The starting design is a helical minibinder of 92 residues, set against an HTH araC/xylS-type domain-containing protein from Hyphomicrobiales.

Target sequence: MAVATNDLANLAHLDHRSAQGGNGLSQAFRRLVDAHFRENWSIEQYVSALGTTPHLLSKACRQAYGLSVNAFIDERRLLEVKRLLLFTMRSVEGVAHEIGFRDPAYFSRFFHGRASMPLGEWRNEQRKQSA

Starting binder sequence: PPRFSPAYFRRAEEVLRDLRAGADPAVSGRRYQEIADEMDRFTRNMSAEALEALMASDAKTIRAKFQTIGELERLLRAEARRRGLPPSAFLA

The structures are predicted and the binding changes computed from them; nothing here is measured.

The binder meets the target mainly through its second and third helices. Its Phe4, Met39, Thr43, Leu54 and Met55 gather around target Phe87, while its Leu51 lies against target Leu79 and Arg83. Binder Asp40 forms salt bridges with target Arg83 and Arg90, and binder Tyr32, Ala36 and Leu91 cover target Met89. Every swap is made in the binder, on the best design so far, called the baseline.

The predicted binding call for lysine in place of Arg44, glutamine in place of Glu49 and glycine in place of Glu73 is no change. Positions 44 and 49 give up their salt bridges to target Glu98 and Arg30, but also escape some nearby like charges. These effects may cancel, though the pose also shifts. The baseline stays.

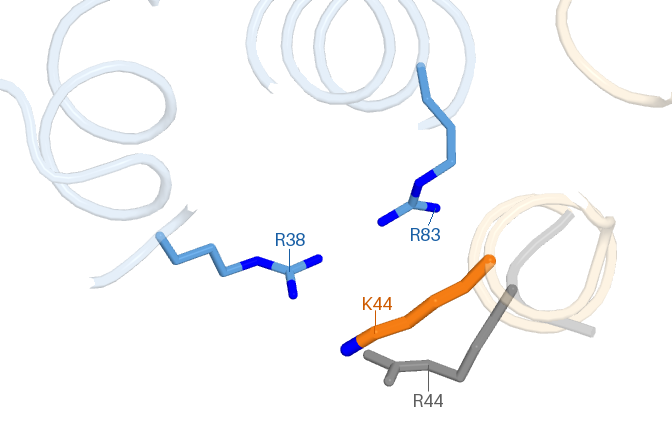
Lysine in place of Arg44 near target Arg38 and Arg83, with the old binder laid onto the new pose (old side chain gray, new one orange, target residues blue). The close-ups each come from a single predicted structure, whose polar contacts are dashed; a bond that most other predictions lack is treated as absent in the text.

With tryptophan in place of Glu73, the modelled affinity stays about where it was. The glutamate, on the third helix, only grazes target Met89. The pose shifts and the large ring finds no lasting partner, so its extra surface seems to go unused. The swap is not kept.

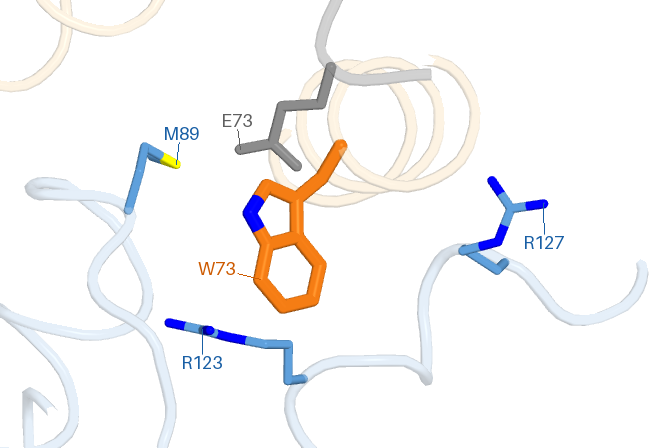
Tryptophan in place of Glu73, with target Met89, Arg123 and Arg127.

The binder carrying tyrosine in place of Glu49 and aspartate in place of Leu51 is predicted to bind far more weakly than the baseline. It cannot be placed reliably on the target, so its new contacts are unknown. Leu51 normally rests on target Leu79 and Arg83, and a short, charged side chain plausibly spoils that packing, though the tyrosine may share the blame.

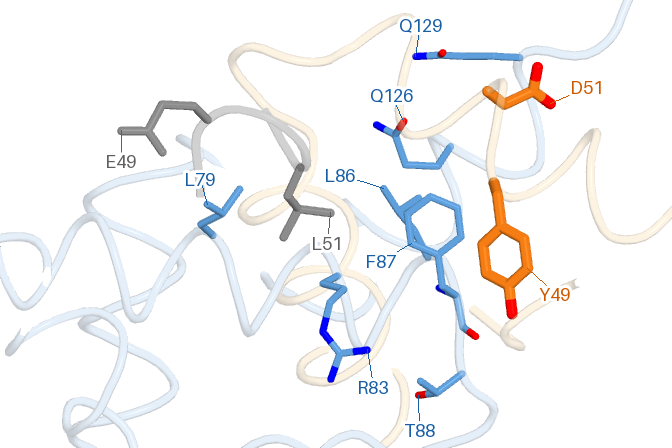
Aspartate in place of Leu51 and tyrosine in place of Glu49, laid onto the earlier pose, with target Leu79, Arg83 and Phe87.

For the variant with glutamine in place of both Asp40 and Arg44 and tyrosine in place of Phe66, computed affinity is lower than the baseline's. No dependable pose emerges. Neutral glutamines cannot make the second helix's salt bridges to target Arg83, Arg90 and Glu98, a likely cost that cannot be separated from the tyrosine's effect.

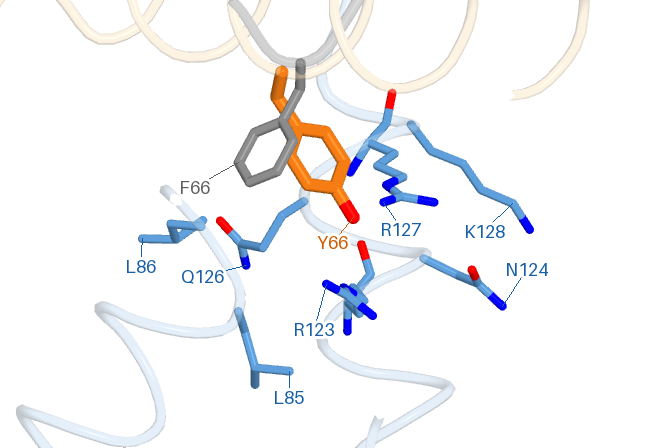
Tyrosine in place of Phe66, laid onto the earlier pose, with target Leu86, Gln126 and Arg127.

Modelling suggests that, with glutamine in place of Met39, leucine in place of Ala48 and glutamate in place of Leu51, the binder loses a great deal of affinity. The original residues touch target Phe87, Arg76, Leu79 and Arg83, whereas the variant's placement is uncertain. A charge at binder position 51 is again a suspect, since burying a charge means stripping away its water.

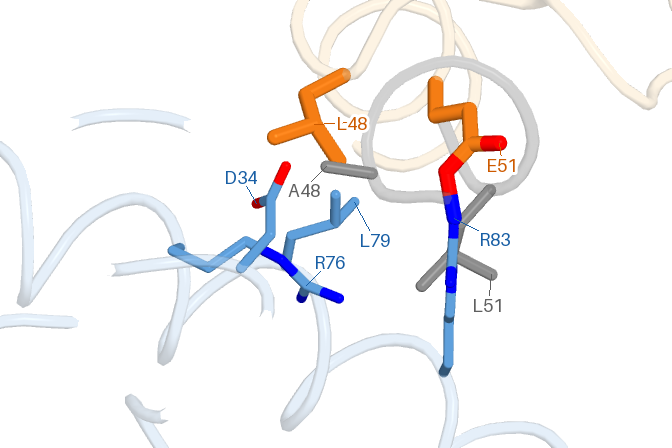
Leucine in place of Ala48 and glutamate in place of Leu51, with target Asp34, Arg76, Leu79 and Arg83.

The computed call for arginine in place of Leu91 is no change in binding. This loop residue near the binder's end trades packing against target Met89 for a hydrogen bond to that residue's backbone. The exchange looks roughly even, and leucine stays.

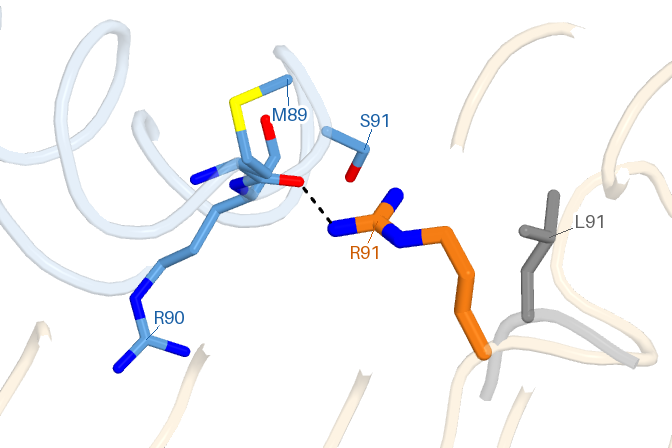
Arginine in place of Leu91, with target Met89, Arg90 and Ser91.

With arginine in place of Ala48, predicted affinity holds about level. The alanine, early in the third helix, touches target Arg76. Arginine reaches further to form a salt bridge with target Asp34, but also lies against target Arg30 and Arg76, whose positive charges may offset the attraction. Alanine is retained.

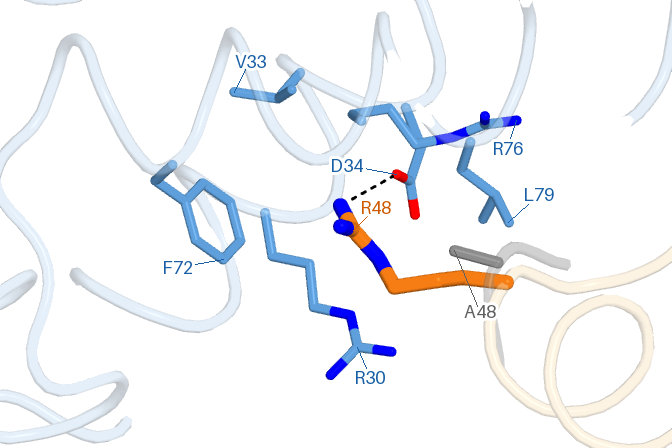
Arginine in place of Ala48, with target Arg30, Asp34 and Arg76.

The binder carrying glutamine in place of Phe66 roughly matches the baseline in modelled binding. The ring lies against target Leu86, Gln126 and Arg127. Glutamine keeps only the first of these contacts but adds a hydrogen bond to that leucine's backbone, which perhaps repays the lost packing. The baseline is unchanged.

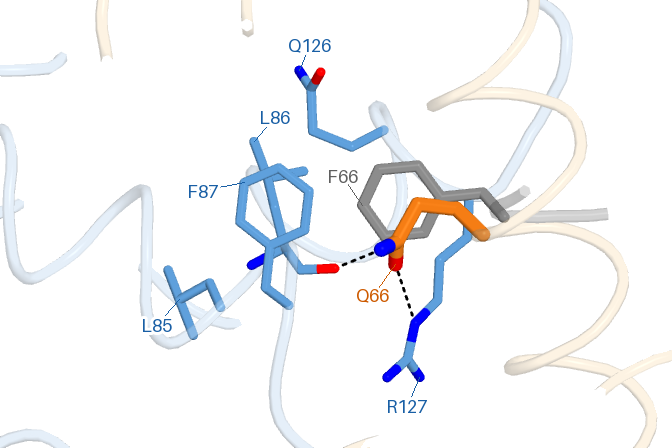
Glutamine in place of Phe66, with target Leu86, Gln126 and Arg127.

The variant with aspartate in place of Thr43 has lower expected affinity than the baseline. Threonine, on the second helix, hydrogen-bonds to target Arg83 and fits against both it and target Phe87. Aspartate hardly reaches the arginine, and binder Asp40 also loses its backbone hydrogen bond there. An opposite charge is apparently no substitute for a good fit.

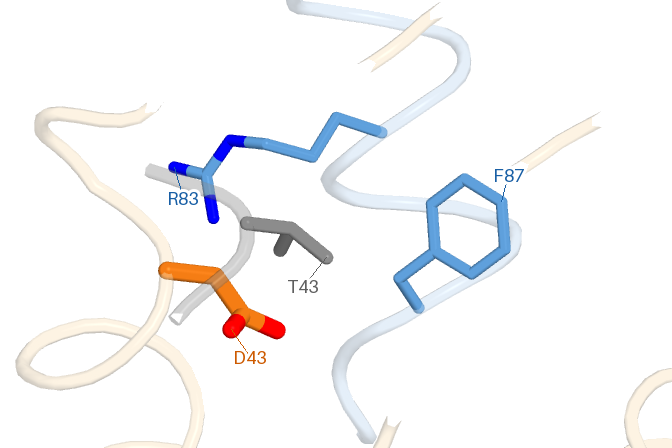
Aspartate in place of Thr43, with target Arg83 and Phe87.

Modelling suggests that, with leucine in place of Tyr8 and glutamine in place of Glu49, the binder gains affinity. Position 8, on the first helix, has no stable target contact before or after. Glutamine at 49 sheds both a salt bridge to target Arg30 and a possible repulsion from target Asp34. These contacts do not clearly explain the gain, and both swaps enter the new baseline.

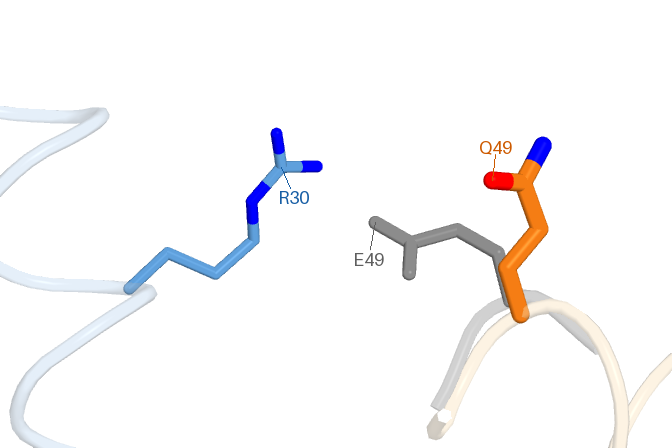
Glutamine in place of Glu49, with target Arg30.

The predicted binding call for leucine in place of Tyr32 is a gain. Both side chains reach from the second helix to target Met89, so the partner is the same. The smaller, wholly nonpolar leucine may simply fit the methionine better. As the only swap it earns the credit, and it is carried forward.

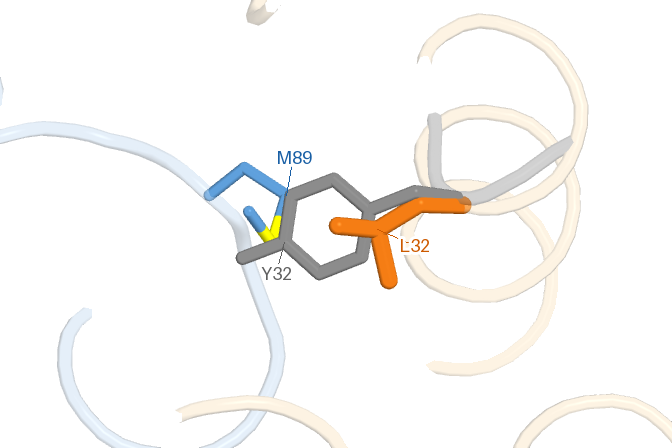
Leucine in place of Tyr32 beside target Met89, with the old binder laid onto the new pose.

With glutamate in place of Gln49, alanine in place of Lys65 and glutamine in place of Phe66, modelled affinity rises. The restored glutamate only brushes target Arg30, and position 65 has no persistent contact in either this variant or its baseline. Where Phe66 leans on target Leu86 and Phe87, Gln66 touches and hydrogen-bonds to both target Leu86 (through the backbone) and Arg127.

Nearby, binder Gln67 gains a hydrogen bond to the backbone of target Lys128, and binder Ile62 and Ile69 pick up target Phe87 and Met89, while binder Leu54 and Met55 lose packing. The third helix seems to move its grip further along its length. Gln66 alone made no difference earlier, so the gain belongs to the combination in this setting. All three swaps join the baseline.

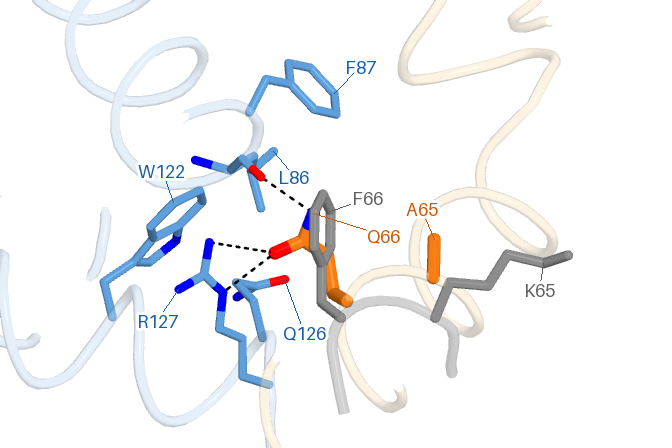
Glutamine in place of Phe66 and alanine in place of Lys65, with target Leu86, Phe87 and Arg127.

The binder carrying serine in place of Phe4, arginine in place of Asp40 and phenylalanine in place of Ile69 falls far below the baseline in predicted binding. Serine loses touch with target Phe87. Arg40 finds target Glu98, but replaces the salt bridge to target Arg83 with a positive charge near that residue and target Arg90. Phe69 keeps target Met89 but not Arg127, and hydrogen bonds from binder Gln66 and Gln67 disappear. Any of these could contribute.

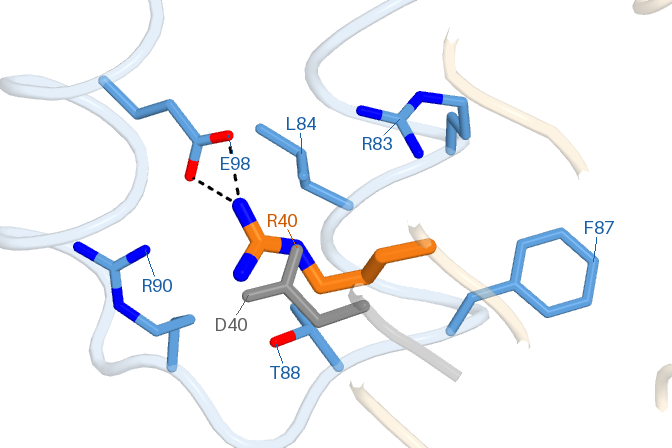
Arginine in place of Asp40, with target Arg83, Arg90 and Glu98.

For the variant with alanine in place of Glu49 and valine in place of Met55, computed affinity is lower. Glu49 skims target Arg30, and Met55 lightly touches target Leu79, Lys82, Leu86 and Phe87. Neither shorter replacement holds a contact. Light contacts may add up, or the branched valine may sit less comfortably in a helix.

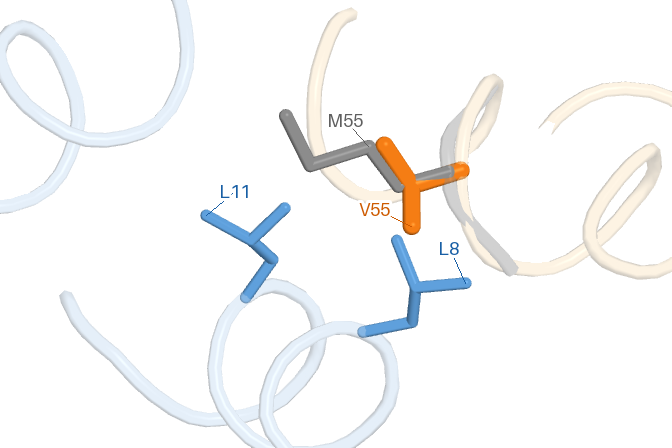
Valine in place of Met55, with target Leu8 and Leu11 and the old binder laid onto the new pose.

Modelling suggests that, with glutamine in place of Leu32, tyrosine in place of Glu49 and arginine in place of Leu51, the binder loses affinity heavily. There is no trustworthy pose to inspect. The leucines that meet target Met89 and Leu79 both become polar, and Arg51 would bring a positive charge close to target Arg83, all plausible costs.

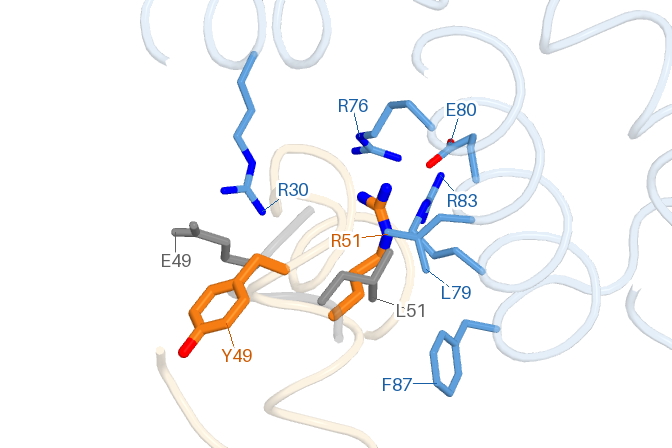
Arginine in place of Leu51 and tyrosine in place of Glu49, laid onto the earlier pose, with target Arg30, Leu79 and Arg83.

The computed binding call for leucine in place of Met39 and tryptophan in place of Glu49 is a loss. Leucine still meets target Phe87, while tryptophan gives up the faint contact with target Arg30. Binder Ile69 comes off target Met89, although binder Asp40 regains its salt bridge to target Arg90. These mixed changes leave the cause unclear.

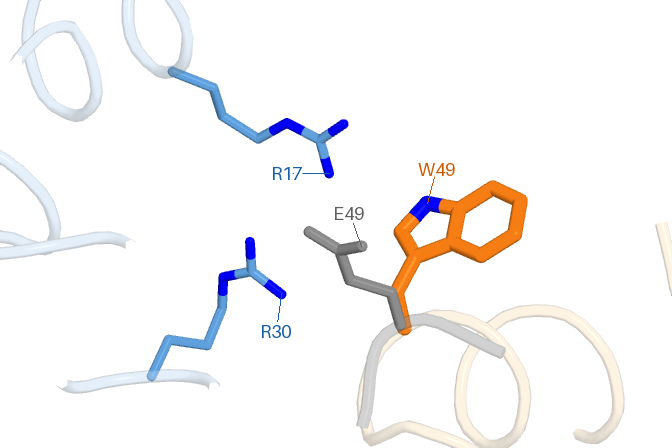
Tryptophan in place of Glu49, with target Arg17 and Arg30.

With isoleucine in place of Glu49, tyrosine in place of Arg63 and glutamine in place of Leu91, predicted affinity falls. Isoleucine settles against target Arg30 and tyrosine against target Gln126, Gln129 and Ser130, while position 91 loses its slight touch on target Met89. Binder Gln67, however, loses its hold on target Lys128 and Gln129, so the added packing may displace something more useful.

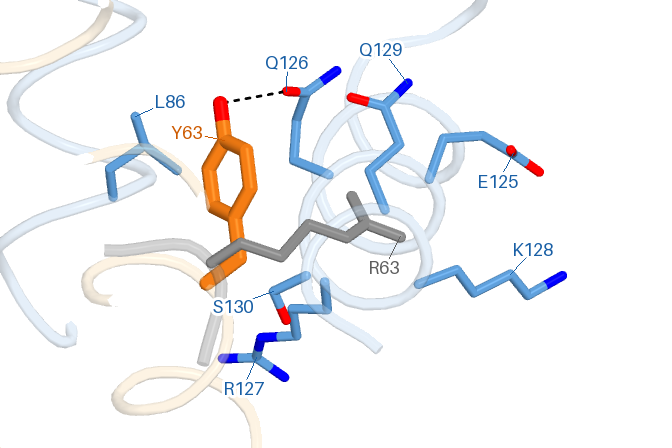
Tyrosine in place of Arg63, with target Gln126, Lys128, Gln129 and Ser130.

The binder carrying glutamate in place of Met39, leucine in place of Gly70 and lysine in place of Leu91 underperforms the baseline in modelled binding. Glu39 still lies against target Phe87, but an aromatic ring is probably a poor neighbour for its charge. Positions 70 and 91 lose their marginal contacts with target Arg127 and Met89, and binder Gln67 again lets go of target Lys128 and Gln129.

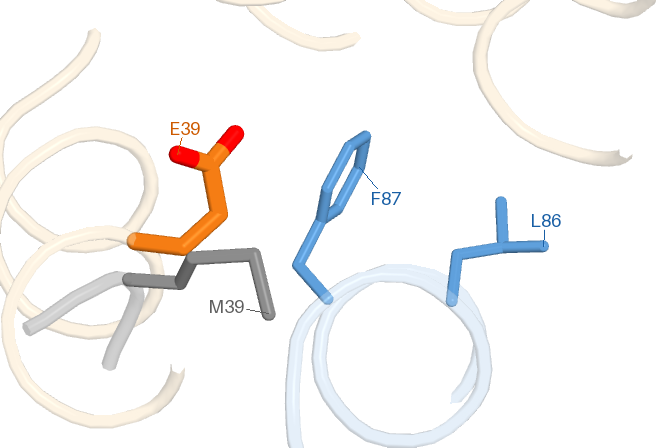
Glutamate in place of Met39, with target Leu86 and Phe87.

The best design overall has leucine in place of both Tyr8 and Tyr32, alanine in place of Lys65 and glutamine in place of Phe66, with position 49 back at its original glutamate. It is predicted to bind far better than the start, and its interface is modelled with confidence.

Final binder sequence: PPRFSPALFRRAEEVLRDLRAGADPAVSGRRLQEIADEMDRFTRNMSAEALEALMASDAKTIRAAQQTIGELERLLRAEARRRGLPPSAFLA

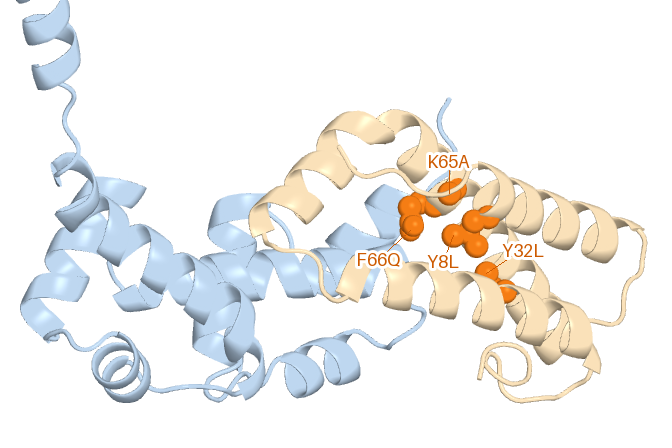
The whole final complex, with the target pale blue, the binder pale orange and the side chains that differ from the start as orange spheres.

The predictions favor a binder that covers the target's Leu79, Phe87 and Met89 with nonpolar side chains. In the binder, that means leucine at 51 and 32, supported by Phe4, Met39, Ile62 and Ile69. Around target Arg83, they favor threonine at binder position 43 and probably an acid at 40. Toward the target's end, the best design uses binder Gln66 and Gln67 to hydrogen-bond with target Leu86, Arg127, Lys128 and Ser130, though glutamine at 66 brings a predicted gain only alongside other swaps.

The clearest thing to avoid is a charge at binder position 51: every variant with one fares far worse, although each carries other swaps too. Aspartate at 43 is unfavorable by itself. Polar residues at 39, loss of the acid at 40 and valine at 55 are suspect on the evidence of combined swaps. Single swaps at binder positions 48, 73 and 91 change little, so the predictions favor preserving the fit around target Arg83, Phe87 and Met89 over enlarging those side chains.